Side-chain swaps in a nanobody against an MTTase N-terminal domain

The target was the MTTase N-terminal domain of tRNA-2-methylthio-N(6)-dimethylallyladenosine synthase from Thermoanaerobacter pseudethanolicus: LYYHIETYGCQMNVHDSEKLAGMLEKMGYKYTENLEQADVLLFNTCAVREHAEIRVLGRVSQMKELKARNPNLIIGVSGCMMQEKNVVEAIKEKYSYIDIVFGTHNIYKFPQLLWEALN

The starting binder was a 119-residue nanobody: EVQLVESGGGLVQPGRSLTLSCAASGFIVEDNVMGWYRQAPGKQRELVAAIFDFLIEYADSVKGRFTISRDNAKNSIYLQMNSLRPEDTALYYCAREIVFFFDDVETYWGQGTQVTVSS

This is the structural model for those sequences.
């Protein structure tokens, strides 16, 4: 099983991505740079840069075709923008191919969220 | 072929309004990160407003005065510019952004439309 993480933003976000990578590796996943190989694909964002939220959502929307080719792919989005309930609800309603949405305060819940998405 | 054609620029007095239009061809505006940028003489090109799906972002300098909008039937975006100031004088560009990674963005530009605010 393979994973890929795209990290957007500052050094603090890199630390969060390292934590997510560690959790995935403890669960038996190996890192890949090849999106076509990934069984789990995470987008970890921080809203410190100009229109970062829009660019992340635009990038994630490009993954719709990847999910169509690999229906078992788990796609997750995390970061500062996922702290707002109305944003999370809008993403889940319109972007059904995104399986996991969680905020930075909920990063420790990621293994449970992944298990729930797999089941 | 991807094309972006801006229109609606002109010479106006401070405090007045203008509406810029950007007609797109070769791609679907609704499916893309779209934006307005501007460049004053001797300055770097800067973001004015961006739109994707339900998210809109404005530069701090234009918040409350400018409004970006999208018309999917006309495959176009617009910029309503109210309460114009001399500092808004610039060449305004429509942009389509393809996001590969947070800092790896391919941008397609129109030719620009000049906005000059002077008494």
């Amino acid at each position: 099983l393979y994973y890929h993480i795209e990290t957007y933003g500052c050094q603090m976000n890199v630390h969060d991505s390292e934590k997510l990578a560690g959790m995935l590796e403890k669960m038996g996943y190996k890192y890949t740079e090849n999106l076509e190989q990934a069984d789990v694909l995470l987008f970890n964002t921080c809203a410190v840069r100009e229109h970062a939220e829009i660019r992340v959502l635009g990038r994630v929307s490009q993954m719709k075709e990847l999910k169509a080719r690999n229906p078992n792919l788990i796609i997750g989005v995390s970061g500062c923008m996922m702290q707002e309930k109305n944003v999370v609800e809008a993403i889940k309603e319109k972007y059904s191919y995104i399986d996991i949405v969680f905020g930075t305060h909920n990063i420790y819940k990621f293994p449970q969220l992944l298990w729930e998405a797999l089941n | 072929e991807v094309q972006l054609v801006e229109s609606g620029g002109g010479l106006v007095q401070p405090g007045r309004s203008l509406t810029l239009s950007c007609a797109a061809s070769g791609f679907i505006v609704e499916d893309n990160v779209m934006g307005w940028y501007r460049q004053a003489p001797g300055k770097q090109r800067e973001l004015v407003a961006a739109i994707f799906d339900f998210l809109i972002e404005y530069a701090d300098s234009v918040k409350g005065r400018f409004t970006i909008s999208r018309d999917n039937a006309k495959n176009s975006i617009y910029l309503q510019m109210n309460s114009l100031r001399p500092e808004d004088t610039a060449l305004y560009y429509c942009a389509r952004e393809i996001v590969f990674f947070f800092d790896d963005v391919e941008t397609y530009w129109g030719q620009g439309t000049q906005v000059t605010v002077s008494s």

The site lay mostly on target helices, spanning Glu53 to Gln62 and Met81 to Lys94, together with loop residues such as His51 and Tyr95 and a strand carrying Glu6 to Tyr8. Numbering here is sequential along each chain and follows no antibody scheme. Every structure and outcome came from computation, and none was measured.

We begin with leucine 55 to aspartate, in the binder's CDR2. This candidate was predicted to bind less favorably than the start, which remained the working design. Neither had a reliable placement on the target, so contacts could not explain the difference.

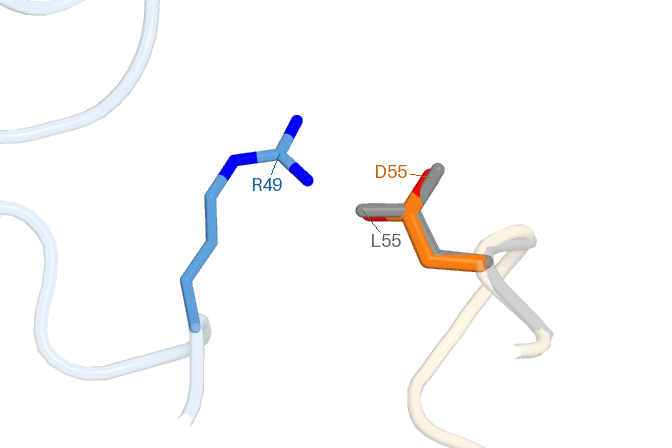
Leucine 55 to aspartate near target Arg49, with the old binder laid onto the new pose, the old side chain gray, the new one orange and target residues blue. Here and below, any dashes link polar atoms that lie close in one sampled model; some don't hold up in repeat predictions, and the text doesn't count them.

Next came phenylalanine 52 to isoleucine in CDR2, with phenylalanine 101 to tyrosine in CDR3. The predicted consequence was roughly preserved binding. The pose stayed uncertain, leaving little to learn about either position, and the pair was not kept.

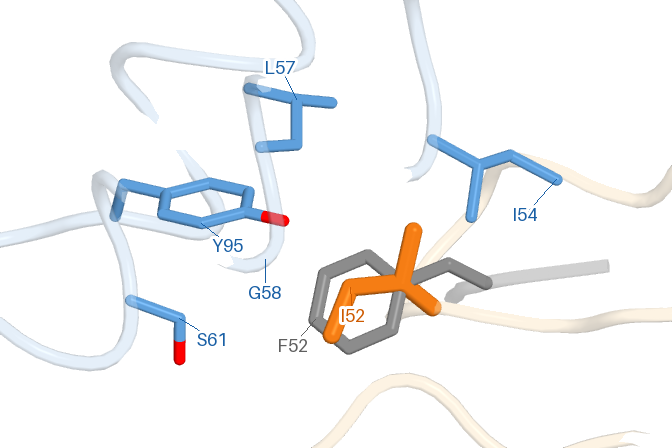
Phenylalanine 52 to isoleucine, with target Ile54, Leu57, Gly58, Ser61 and Tyr95.

In CDR3, isoleucine 98 to asparagine together with phenylalanine 102 to tyrosine hindered predicted binding. Both swaps added polarity, but without a dependable pose the cause remained open, and the start was retained.

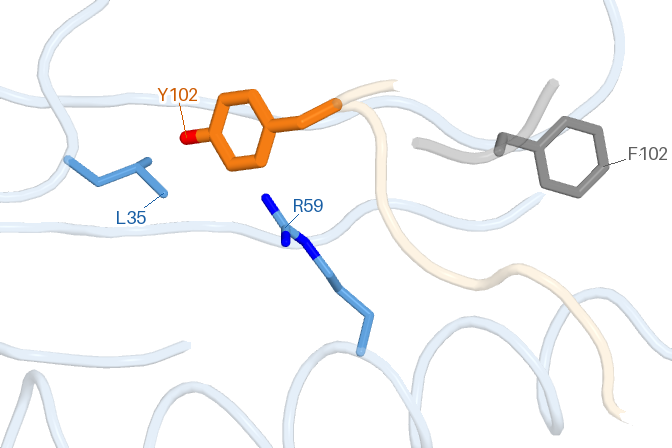
Phenylalanine 102 to tyrosine near target Leu35 and Arg59, with the old binder laid onto the new pose.

With glutamate 57 to arginine in CDR2, the binder was predicted to engage the target more readily. A credible pose emerged, in which Arg57 formed a salt bridge with target Glu53 and lay against target His51 and Ile54. Reversing the charge plausibly turned repulsion into attraction. This became the working design.

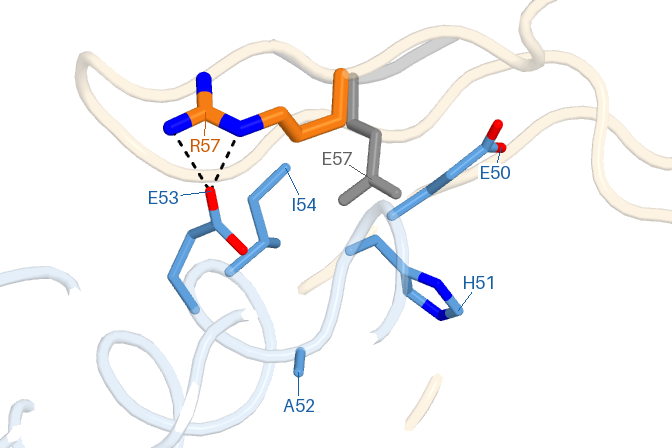
Glutamate 57 to arginine, with target Glu50 through Ile54.

The candidate carrying phenylalanine 54 to histidine, also in CDR2, was computed to bind far less favorably and was dropped. Phe54 had nestled among target Leu57, Ala90, Ile91 and Tyr95, and with histidine the pose became uncertain again. That greasy patch probably suited a smaller, polar ring poorly.

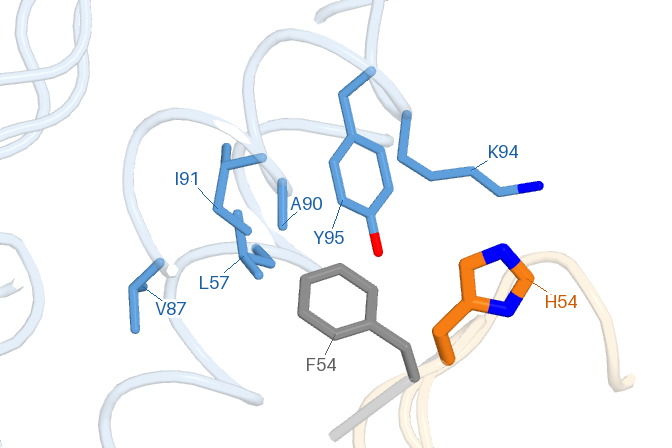
Phenylalanine 54 to histidine, with target Leu57, Val87, Ala90, Ile91 and Tyr95.

Valine 33 to isoleucine in CDR1 came with phenylalanine 102 to proline in CDR3, and the computed consequence was strengthened binding. Val33 had touched only target Ile54, whereas the longer isoleucine also reached Arg55 and Gly58. Phe102 had lacked a lasting partner, whereas proline rested on the target strand from Glu6 to Tyr8, perhaps also stiffening its own loop. Elsewhere, binder Ala50 and Phe52 gained contact with target Ile54, while binder Arg57 left target His51. Both swaps were carried forward, though neither could be credited alone.

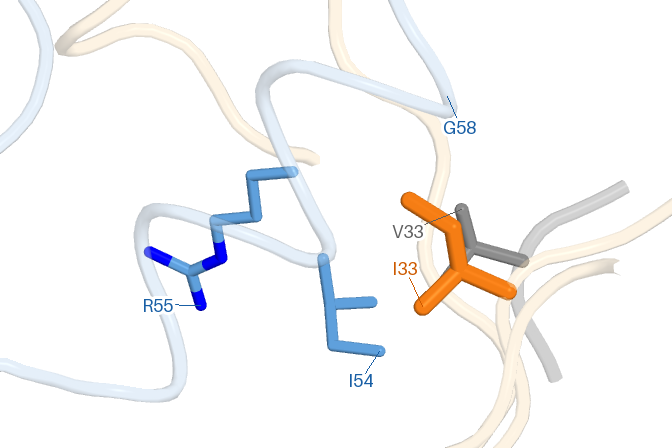
Valine 33 to isoleucine, with target Ile54, Arg55 and Gly58.

For this binder, glutamate 97 to histidine in CDR3 greatly hindered modelled binding. Glu97 had made a salt bridge with target Arg55 and a hydrogen bond to target His51. Histidine held neither, suggesting that the negative charge mattered, and glutamate stayed.

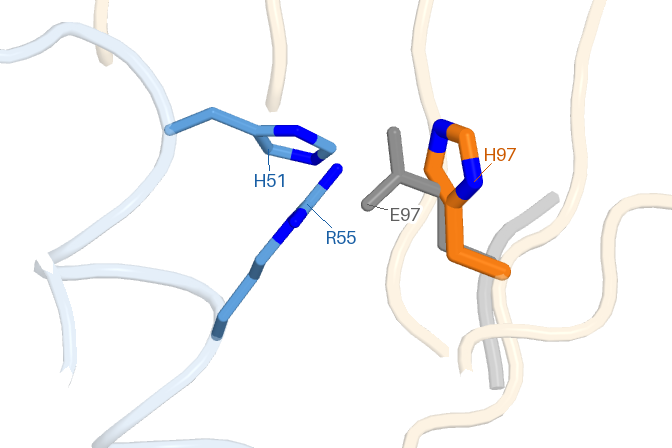
Glutamate 97 to histidine, with target His51 and Arg55.

After aspartate 53 to alanine in CDR2, the nanobody was expected to bind less readily. Alanine still touched target Tyr95, but gave up aspartate's hydrogen bond to that residue and its salt bridge with target Lys94. Binder Arg57 also lost a salt bridge with target Glu84. Losing polar contact was a likely cause, and the swap was set aside.

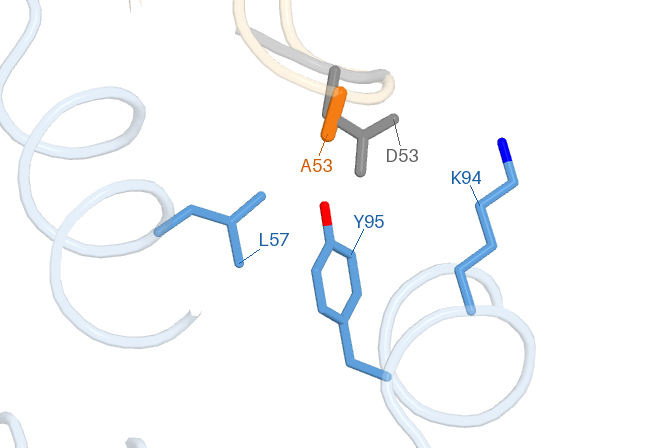
Aspartate 53 to alanine, with target Leu57, Lys94 and Tyr95.

The phenylalanine 52 to serine candidate was predicted to bind far less favorably than the working design. The ring had covered target Ile54, Leu57, Gly58 and Ser61, where glycine's lack of a side chain presumably left room for it. Small, polar serine could hardly fill that space, and no reliable pose remained. Phe52 stayed.

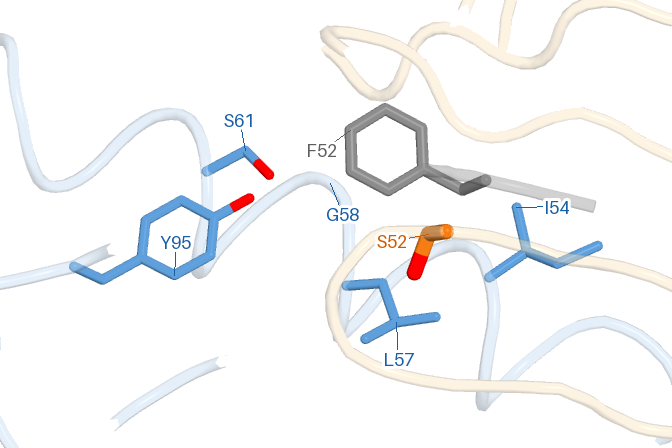
Phenylalanine 52 to serine, with target Ile54, Leu57, Gly58 and Ser61.

The predicted consequence of phenylalanine 101 to asparagine in CDR3 was stronger binding, and the swap joined the working design. Both residues merely grazed target Glu6, Tyr8 and Arg59, so contacts did not explain the gain. A polar side chain may simply have suited a position so little buried by the target.

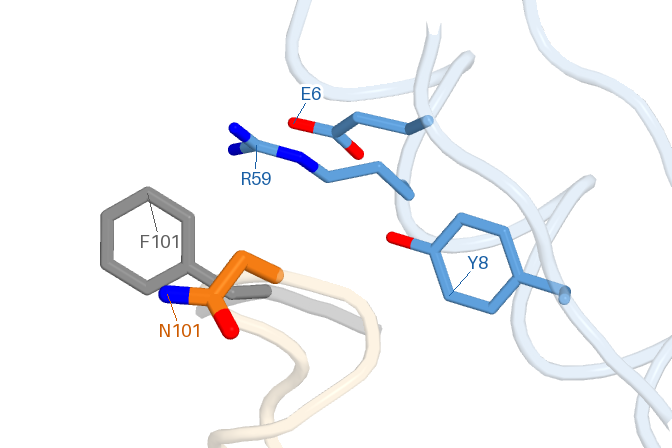
Phenylalanine 101 to asparagine, with target Glu6, Tyr8 and Arg59.

Aspartate 53 to serine was about neutral for modelled binding. Serine lost the salt bridge with target Lys94 but kept the hydrogen bond to target Tyr95. Set beside alanine, this suggested that the hydrogen bond mattered more, although a new salt bridge between binder Lys63 and target Glu50 may have compensated. The working design kept aspartate.

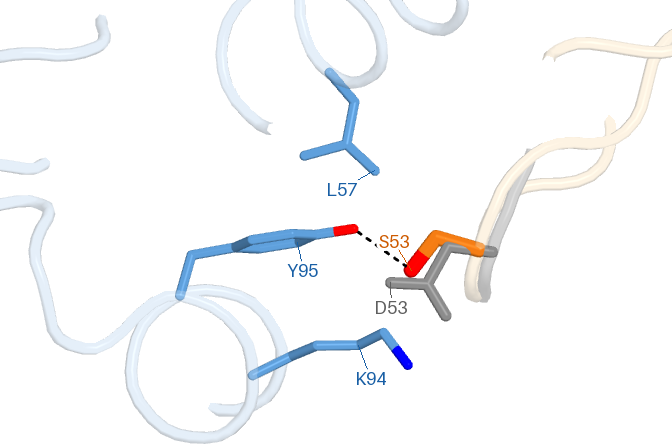
Aspartate 53 to serine, with target Leu57, Lys94 and Tyr95.

With aspartate 53 to methionine, the nanobody was predicted to bind far less readily. Methionine leaned on target Tyr95 but made neither polar link, and binder Tyr37 and Ala50 lost their hold on target His51. The long side chain may have shifted the binder as well as removing the hydrogen bond. It was not kept.

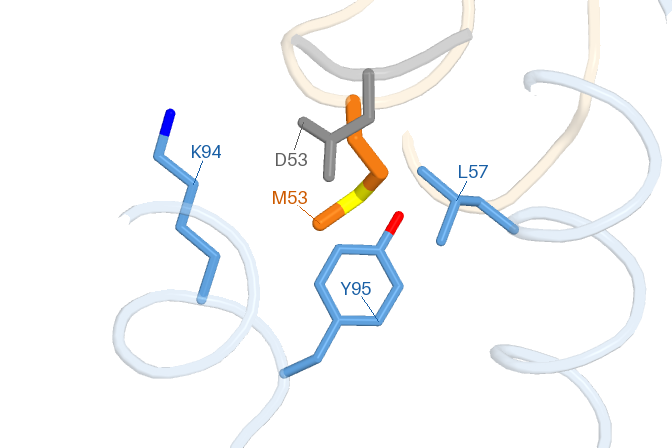
Aspartate 53 to methionine, with target Leu57, Lys94 and Tyr95.

The candidate with alanine 50 to phenylalanine in CDR2 was expected to bind less favorably, so alanine stayed. Both side chains met target His51 and Ile54, leaving no lost partner to blame. The larger ring may have crowded a spot that a methyl group already filled.

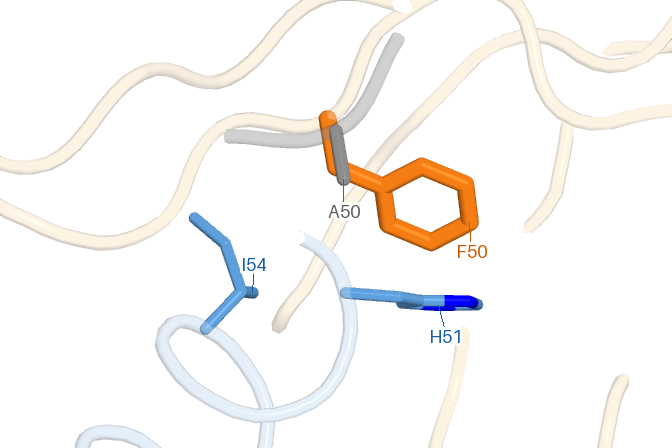
Alanine 50 to phenylalanine, with target His51 and Ile54.

Glutamate 97 to lysine was paired with phenylalanine 100 to tyrosine in CDR3, and the computed consequence was greatly weakened binding. Lysine lost glutamate's links to target His51 and Arg55, and its positive charge may have repelled the arginine. Position 100 kept its backbone hydrogen bond to target Arg59. The earlier histidine result cast suspicion on position 97, though tyrosine was never tested alone. Both swaps were discarded.

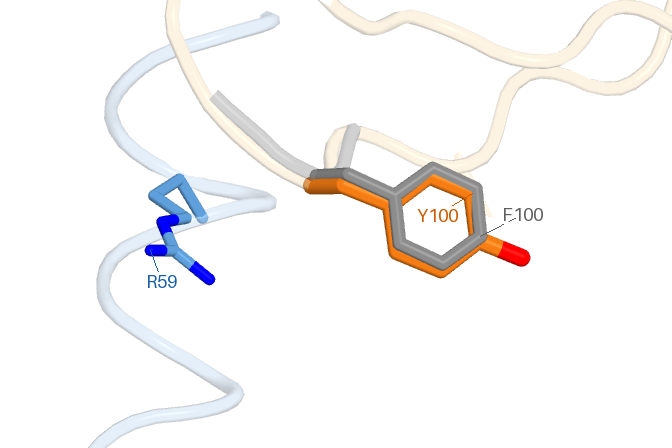
Phenylalanine 100 to tyrosine, with target Arg59.

Isoleucine 33 to leucine together with phenylalanine 52 to tyrosine hindered predicted binding. Leucine, branched differently, still touched target Ile54 and Arg55 but no longer Gly58. Tyrosine kept the ring's contacts and added a hydrogen bond to target Ser61. An extra bond thus did not ensure a better candidate, and the pair was dropped with the blame unassigned.

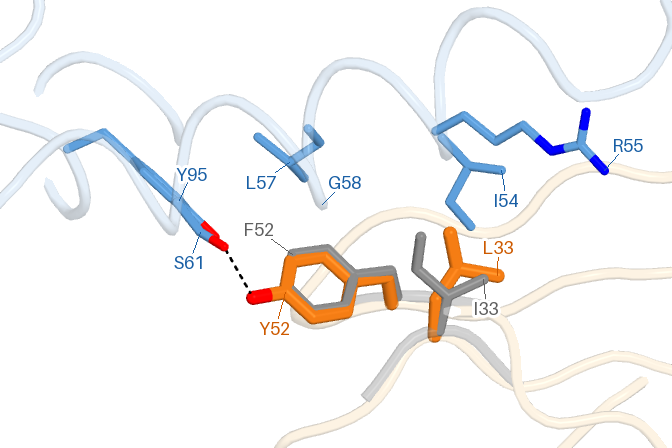
Phenylalanine 52 to tyrosine and isoleucine 33 to leucine, with target Ile54, Arg55, Leu57, Gly58 and Ser61.

Given phenylalanine 54 to valine and glutamate 97 to tryptophan, the nanobody was expected to bind far less readily. One swap removed the ring from the hydrophobic patch around target Ile91, and the other removed the charge facing target Arg55. Either could have contributed to the loss of a dependable pose, and neither was kept.

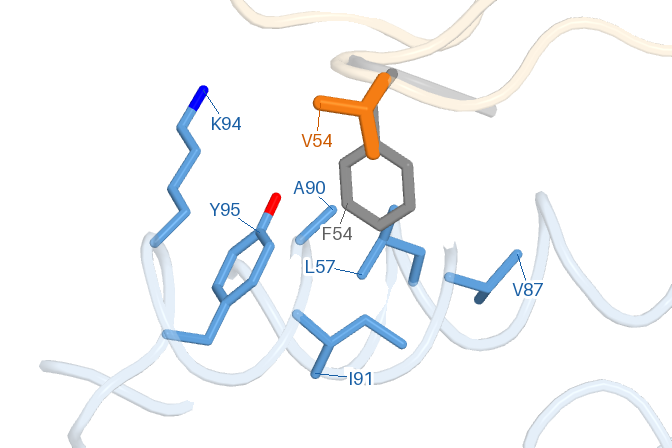
Phenylalanine 54 to valine, with target Leu57, Val87, Ala90, Ile91 and Tyr95.

The candidate combining phenylalanine 52 to leucine with phenylalanine 100 to aspartate was predicted to bind far less favorably and was set aside. Leucine reached target Ile54 and Leu57 but no longer Gly58 or Ser61, and binder Phe54 lost touch with target Leu57. Aspartate kept the backbone hydrogen bond to target Arg59. Poorer coverage of the helix was a plausible cause, but the swaps were not separated.

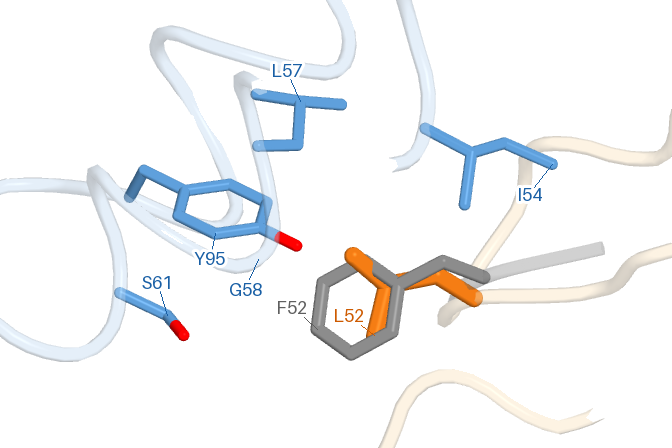
Phenylalanine 52 to leucine, with target Ile54, Leu57, Gly58 and Ser61.

The best design overall combined valine 33 to isoleucine, glutamate 57 to arginine, phenylalanine 101 to asparagine and phenylalanine 102 to proline. It ranked far above the start, with a confidently predicted interface, and its sequence was: EVQLVESGGGLVQPGRSLTLSCAASGFIVEDNIMGWYRQAPGKQRELVAAIFDFLIRYADSVKGRFTISRDNAKNSIYLQMNSLRPEDTALYYCAREIVFNPDDVETYWGQGTQVTVSS

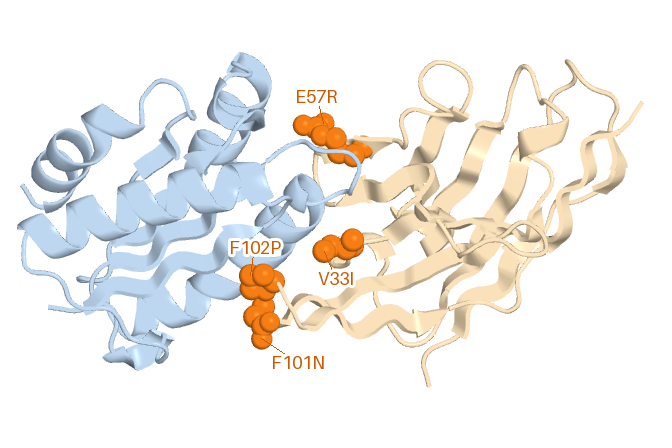
The whole final complex, with the target pale blue, the binder pale orange and side chains differing from the start as orange spheres.

So what did this target want from a binder? The predictions favored a hydrophobic center, with binder Phe52 and Ile33 over the helix around target Gly58, binder Phe54 in the patch around target Ile91, and a small Ala50 alongside. Around that center they favored complementary charges, with binder Arg57 facing target Glu53 and Glu84, and binder Glu97 facing target Arg55 and His51. Binder position 53 fared best with a short side chain able to hydrogen-bond to target Tyr95. In CDR3, they favored asparagine over phenylalanine at 101 and, in company with Ile33, proline at 102. They argued against shrinking the ring at 52 in the docked binder or replacing the one at 54, against bulk at 50 or a nonpolar residue at 53, and against giving up the negative charge at 97.